Nanobody variants against a DUF433 domain-containing protein

The target is a DUF433 domain-containing protein from the Terrabacteria group.

Target sequence: MAISPTMDALIEQNSKLRGGRPLIAGTGTTVRTIVGLYKLGLVPEEIAVQLPHLSLAQIYAGLTYYHLHVDAVEADILADAEAQLMAQASQTNDAR

Starting nanobody, numbered sequentially along the chain: QLQLVESGGGLVQAGGSMRLSCAASGFILNYVVGWHRQAPGKQRELVAKIFGEFTVYDDSVKGRFTISRDNTKNTVYLQMNSLKVEDTAVYYCAAGPAGRGGRPKYWGQGTQVTVSS

Predicted complex (target, then binder):
Amino acid sequence: MAISPTMDALIEQNSKLRGGRPLIAGTGTTVRTIVGLYKLGLVPEEIAVQLPHLSLAQIYAGLTYYHLHVDAVEADILADAEAQLMAQASQTNDAR
Amino acid sequence: QLQLVESGGGLVQAGGSMRLSCAASGFILNYVVGWHRQAPGKQRELVAKIFGEFTVYDDSVKGRFTISRDNTKNTVYLQMNSLKVEDTAVYYCAAGPAGRGGRPKYWGQGTQVTVSS
């Protein structure tokens, strides 16, 4: 049997990728993406349908990471919402 | 107390398009906002919901309907293309807390969409 990864091995943070945001290791998918679908009310199996490149284990790892780092992940979600609001406002001004 | 007002409904021929709007009385950034519909004699069913950039659609509308939001206007839209007679229903905007098990807390009064053959 190959050595099974630990939970930490399923999550990757690299300052060169997505600004150092926590990712599912070996993918470009952020923990934030999994949490967004979770907050929409999807169960992990439904999240797997939406993100078919991820295993259920990877999805549970992302959700576990979220519950261990709630403040950090929530701040990341809030920062994205603020950035989207600013981009929308700039887009409206440019269209004038 | 968040208030939701739907608009944009009406009569449209099959194959046509229509856009519904849901104007919110307050900030909706932290809410899951969705469209539900209720056809005569049927239970209300989810059509689509949005949280941030993330969306989920009922299988019957995937590829035909698009939910979107304009946070500067506190408004959520449902663009409905390739409409079918089966899409005829009262469409309700709903908003509720994010997370699994969350239920819509605030409902609009509904807007009628009628698709004729």

All structures and binding changes here are computed predictions, not laboratory measurements.

The first candidate puts K49F and E53H into CDR2 of the starting nanobody, our initial template. Predicted binding goes down. In the template, K49 lies against target L40 and hydrogen-bonds to its backbone, while E53 hydrogen-bonds to target Q84. Phenylalanine cannot supply the lysine's bond, but the candidate cannot be placed reliably on the target, so the cause is uncertain.

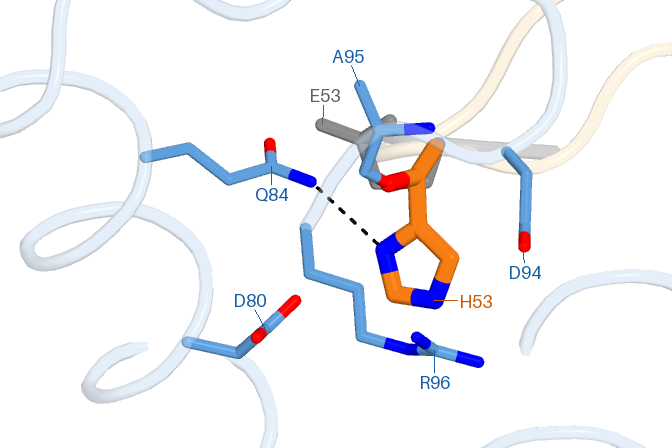
E53H near target D80 and Q84, with the old side chain gray, the new one orange and target residues blue. Each close-up shows one of several predicted models, with close polar atoms joined by dashes; the text follows the consensus of the predictions, so the two can differ.

Next come G99D and R100A in CDR3: no real predicted change from the template, which stays. G99 makes a backbone-to-backbone hydrogen bond with target K39, and R100 rests on target Y38 and V43. D99 only grazes target K39 and E74, and A100 has no lasting partner. A new contact between binder F51 and target G36 may offset these losses.

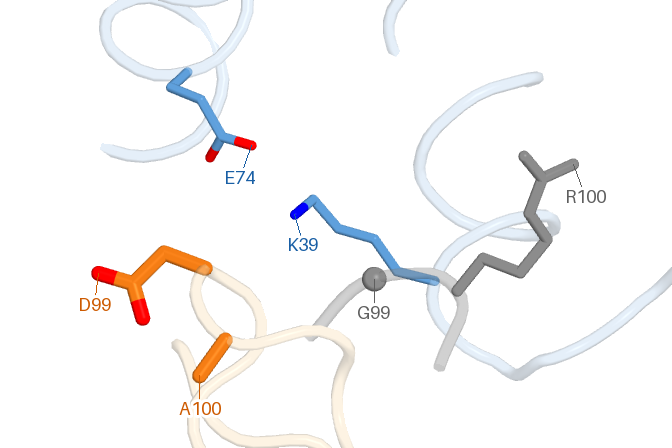
G99D and R100A near target K39 and E74, with the old binder laid onto the new pose.

Relative to the template, F54Y with G99A makes the modeled interaction neither stronger nor weaker. In CDR2, F54 covers T33, G36, L37 and L40 on a target helix, whereas tyrosine keeps only T33 and G36. A99 loses the backbone bond to target K39. The contacts do not explain why this costs so little.

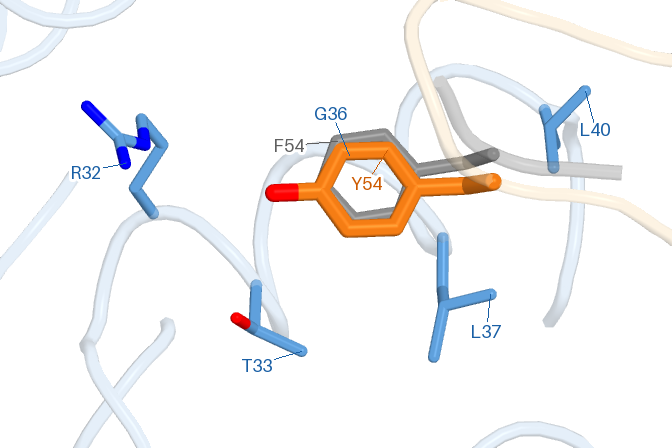
F54Y beside target T33, G36, L37 and L40.

The candidate with K49L and R100F is expected to bind less strongly than the template. Its placement is too uncertain to read new contacts. Like the first candidate, it removes the amino group that bonds to the backbone of target L40, which casts suspicion on K49L without clearing R100F.

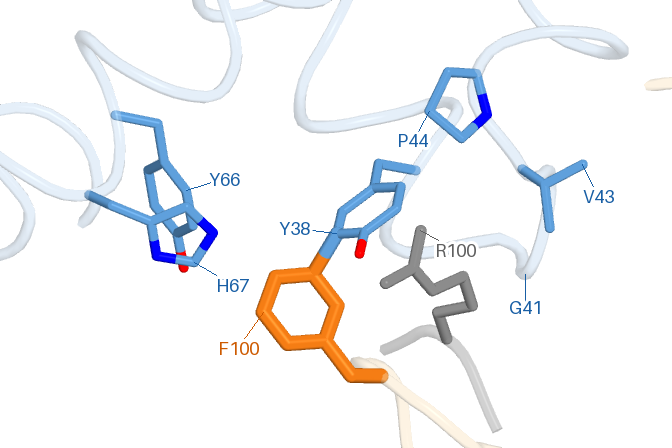
R100F near target Y38, V43 and P44.

Modeling F51Y with G99A appears to leave binding unaffected. Either ring at CDR2 position 51 lies against target K39 and L40. A99 again gives up the bond to target K39, but the backbone of binder A98 now bonds to that residue and may compensate.

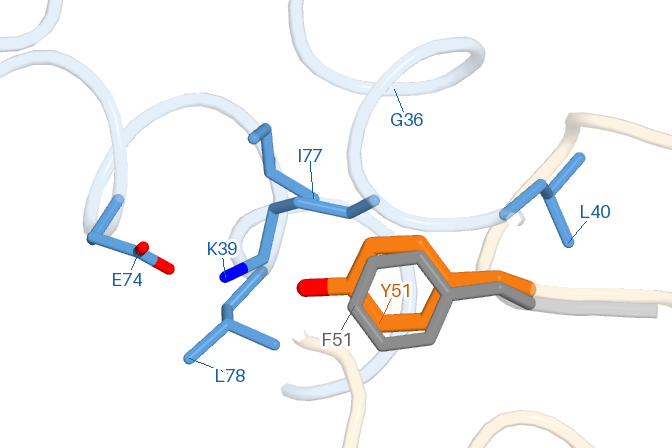
F51Y beside target G36, K39 and L40.

With R100P and G102S in CDR3, predicted binding rises sharply, and this candidate becomes the template. Proline keeps the arginine's contact with target Y38 but not V43. Serine brushes target K39, L40 and G41, where glycine had no steady contact, and binder F54 trades target L37 for R32. These modest changes hardly explain the gain. Proline restricts backbone motion, so it may hold the loop in a shape suited to binding.

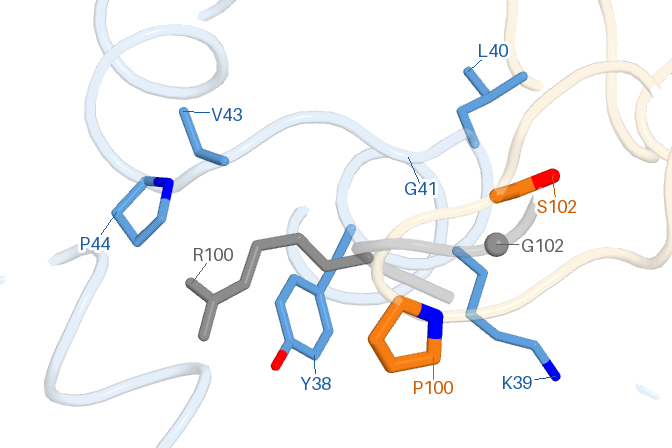
R100P and G102S near target Y38, K39, L40 and G41.

Now take P100R with K105R: a large predicted regression from the template. The restored arginine still touches target Y38, and binder position 105 stays off the target before and after. Since S102 is still present, the result suggests that proline matters through loop shape, although K105R could contribute.

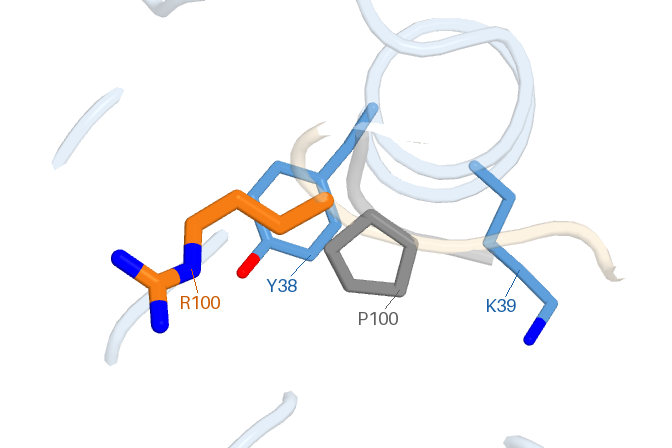
P100R beside target Y38 and K39.

Compared with the template, G52I and F54W in CDR2 make the computed interaction much stronger, and both are carried forward. Isoleucine reaches target L78, where glycine had no side chain to offer. Tryptophan keeps target R32, T33 and G36 and adds L37 and I77. Elsewhere, binder L29 gains target L78, binder F51 gains target G36, and binder V56 gains target L40. The pair plausibly buries more nonpolar surface on the target's helices, though their shares cannot be separated here.

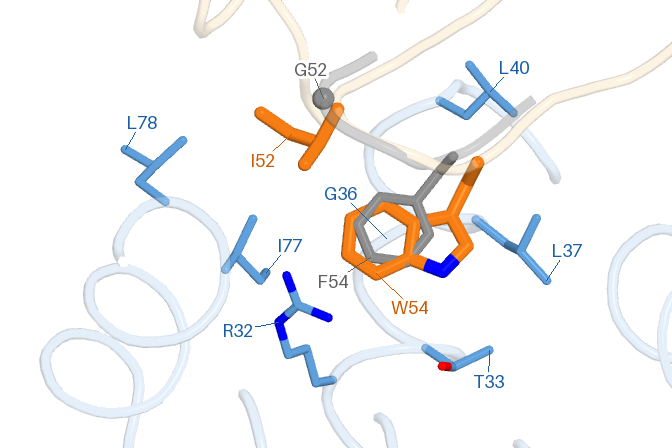
G52I and F54W among target R32, T33, G36, L37, I77 and L78.

The candidate carrying F27M and K49V is predicted to bind far less strongly than this new template. Neither residue at CDR1 position 27 holds a target contact. V49 still touches target L40 but cannot bond to its backbone. The binder shifts, pulling its L29 and I52 off target L78 and its F51 off target I77. The lysine's bond may therefore help set the whole orientation.

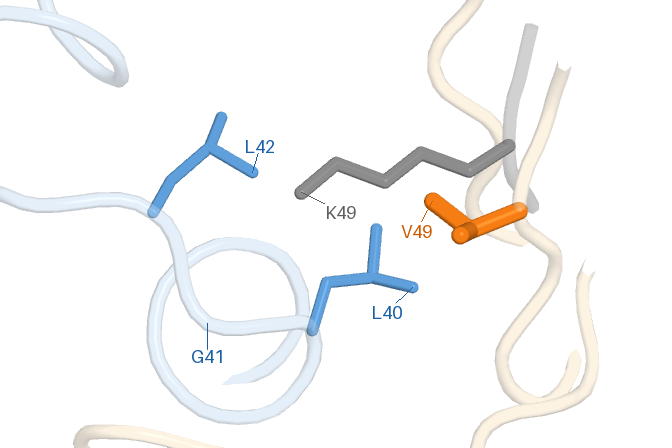
K49V beside target L40, G41 and L42.

When F51Y and S102A are modeled together, binding seems unchanged, and the template stays. Tyrosine preserves the ring's contacts with target G36, K39, L40 and I77 and adds a hydrogen bond to K39. Alanine skims the same target residues as serine. An added hydrogen bond need not help, since both partners must give up bonds to water.

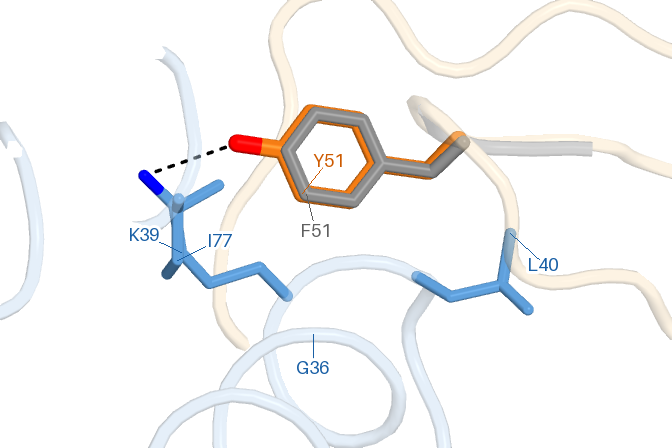
F51Y among target G36, K39, L40 and I77.

For V32T with S102I, the predicted direction is downward. V32 in CDR1 sits against target L40, while threonine, similar in size but polar, only grazes target K39 and L40. I102 loses the serine's light contacts. A hydroxyl is probably a poor match for the target leucine, though either mutation could contribute.

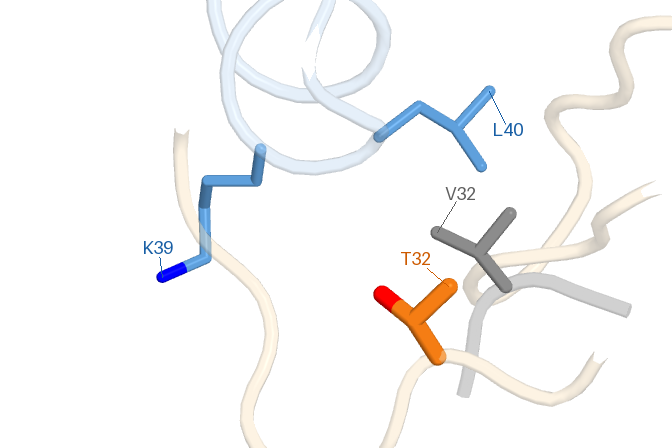
V32T near target K39 and L40.

Consider E53D with G99T: a steep predicted decline from the template. In this template, E53 forms a salt bridge with target R32. Aspartate, one carbon shorter, bonds to target Q84 instead. T99 loses the backbone bond to target K39, although binder A98 gains one. Binder L29 and I52 also leave target L78, and binder W54 leaves target I77. Because earlier candidates tolerate losing the bond at 99, the shorter acid is the likelier cause.

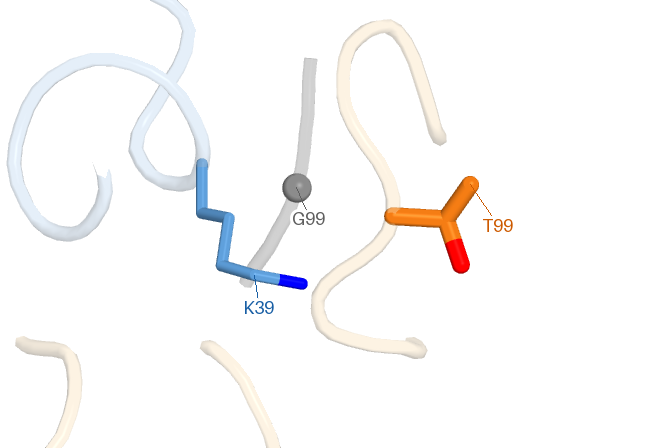
G99T beside target K39.

Against the template, V32D with G99Q makes the modeled interaction much weaker. Q99 retains the backbone bond to target K39, but D32 makes only glancing contact with target K39 and L40, and binder L29 and I52 lose target L78. A charge is costly to bury beside leucine, so this fits the idea that position 32 should be nonpolar.

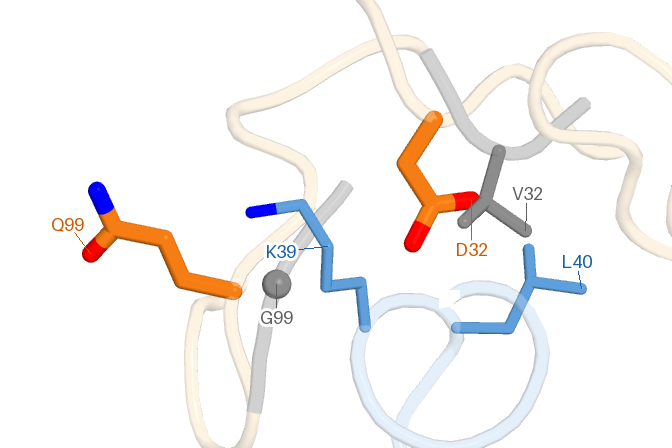
V32D and G99Q near target K39 and L40.

The I52Y and W54F candidate is expected to bind more weakly than the template. Tyrosine spreads beyond target L78 to I77 and A81, while phenylalanine gives up target L37 and I77. Binder L29 loses target L78, and binder F51 loses target G36 and I77. The bulky ring at 52 may win its contacts at its neighbors' expense.

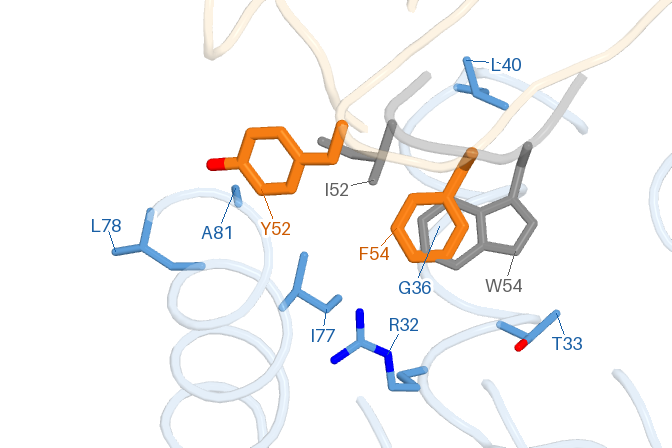
I52Y and W54F among target R32, T33, G36, I77, L78 and A81.

In the model, F51Y with S102L appears to leave binding where it is. Y51 again hydrogen-bonds to target K39, L102 loses the serine's faint contacts, and binder I52 slides from target L78 to I77. The light touch at 102 thus looks dispensable, which points toward V32T as the problem in its earlier pairing with S102I.

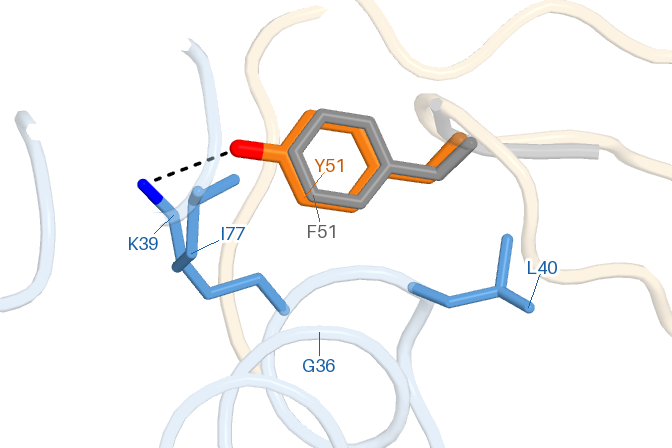
F51Y beside target G36, K39, L40 and I77.

With F51Y and W54F, predicted binding moves neither up nor down. Y51 adds its bond to target K39. F54 keeps target R32, T33 and G36 and exchanges L37 and I77 for L40, which binder V56 releases. The smaller ring seems adequate, at least alongside Y51.

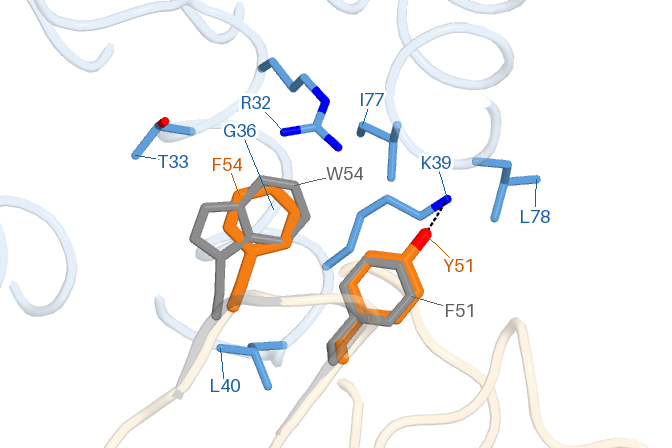
F51Y and W54F among target R32, T33, G36, K39 and L40.

Next is W54F with S102A: essentially no predicted change from the template. F54 makes the same exchange, A102 skims target K39, L40 and G41 as serine does, and binder V56 moves from target L40 to Q50. Phenylalanine is therefore tolerated without Y51. By inference, position 52 probably accounts for much of the gain with G52I and F54W, and of the loss with I52Y and W54F.

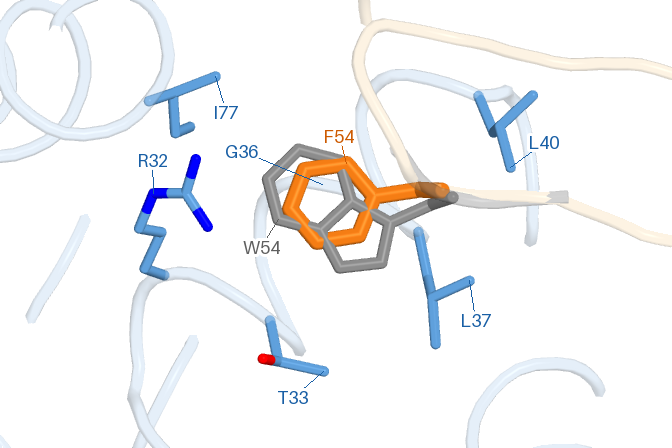
W54F beside target R32, T33, G36, L37, L40 and I77.

Relative to the template, L29F and V32I in CDR1 make the computed interaction far weaker. I32 still meets target L40, but F29 lies on target A81 and L85 instead of L78, and binder I52 loses target L78 too. Both mutations stay nonpolar, so the likely trouble is added bulk that disturbs the fit around that leucine.

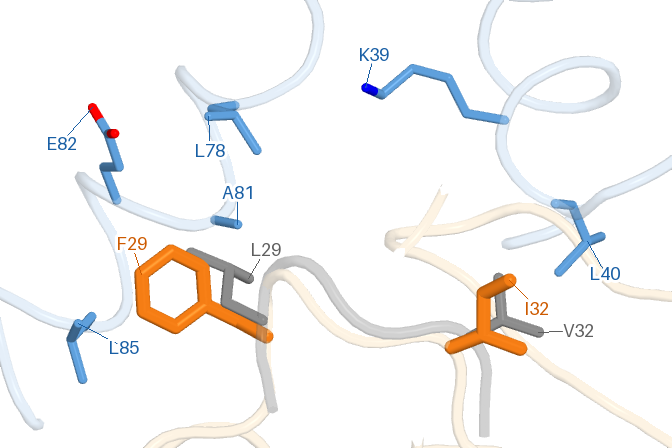
L29F and V32I near target L40, L78, A81 and L85.

The candidate with E53D and P100V is predicted to bind much less strongly than the template. Valine keeps the contact with target Y38 but lacks proline's backbone constraint. D53 loses the salt bridge to target R32 and only brushes target Q84, while binder L29 and I52 again leave target L78. Both candidates containing E53D lose these contacts, suggesting that the acid's length matters, but here a looser CDR3 could also be responsible.

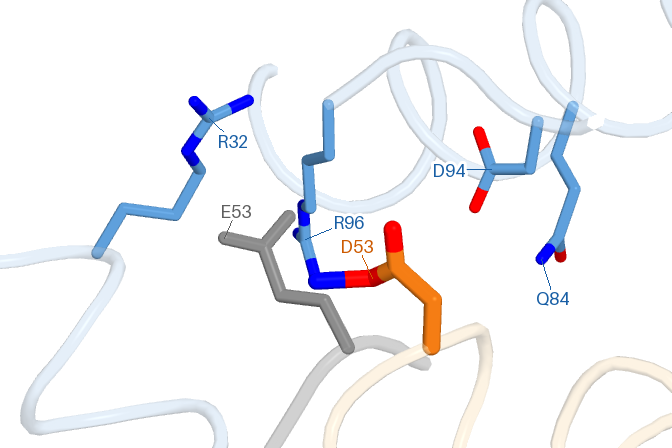
E53D near target R32 and Q84.

The best design overall is the standing template, with G52I, F54W, R100P and G102S. It is predicted to bind far better than the start, and its interface is modeled with confidence.

Final sequence: QLQLVESGGGLVQAGGSMRLSCAASGFILNYVVGWHRQAPGKQRELVAKIFIEWTVYDDSVKGRFTISRDNTKNTVYLQMNSLKVEDTAVYYCAAGPAGPGSRPKYWGQGTQVTVSS

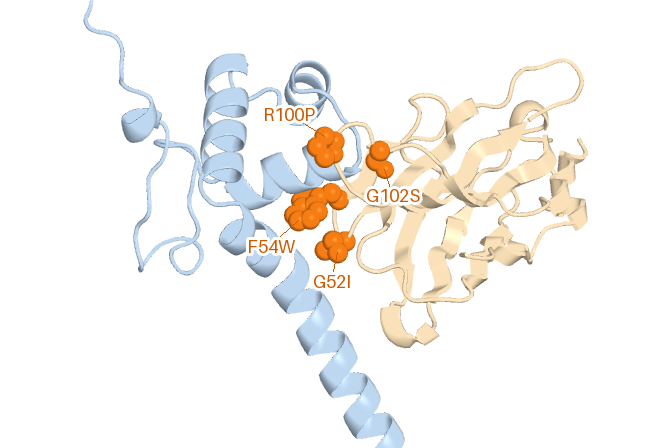
The final complex, with the target pale blue, the binder pale orange and the side chains that differ from the start as orange spheres.

The predictions favor a binder that covers the nonpolar surface around target L40 and L78, mainly through CDR2. Binder L29 and I52 meet target L78, and the small, nonpolar binder V32 meets target L40. Aromatic rings lie along the helix bearing target G36: phenylalanine or tyrosine at binder position 51, and tryptophan or phenylalanine at 54. The favored polar anchors are binder K49, bonded to the backbone of target L40, and binder E53, long enough to reach target R32. In CDR3, proline is preferred at 100, against target Y38, while 102 accepts several side chains and 99 tolerates alanine or aspartate in the starting design.

The predictions argue against a hydrophobic replacement for binder K49, a polar or charged residue at 32, a shorter acid at 53, aromatic bulk at 29 or 52, and removal of the proline at 100. Because every candidate changes two residues, each of these preferences remains an inference.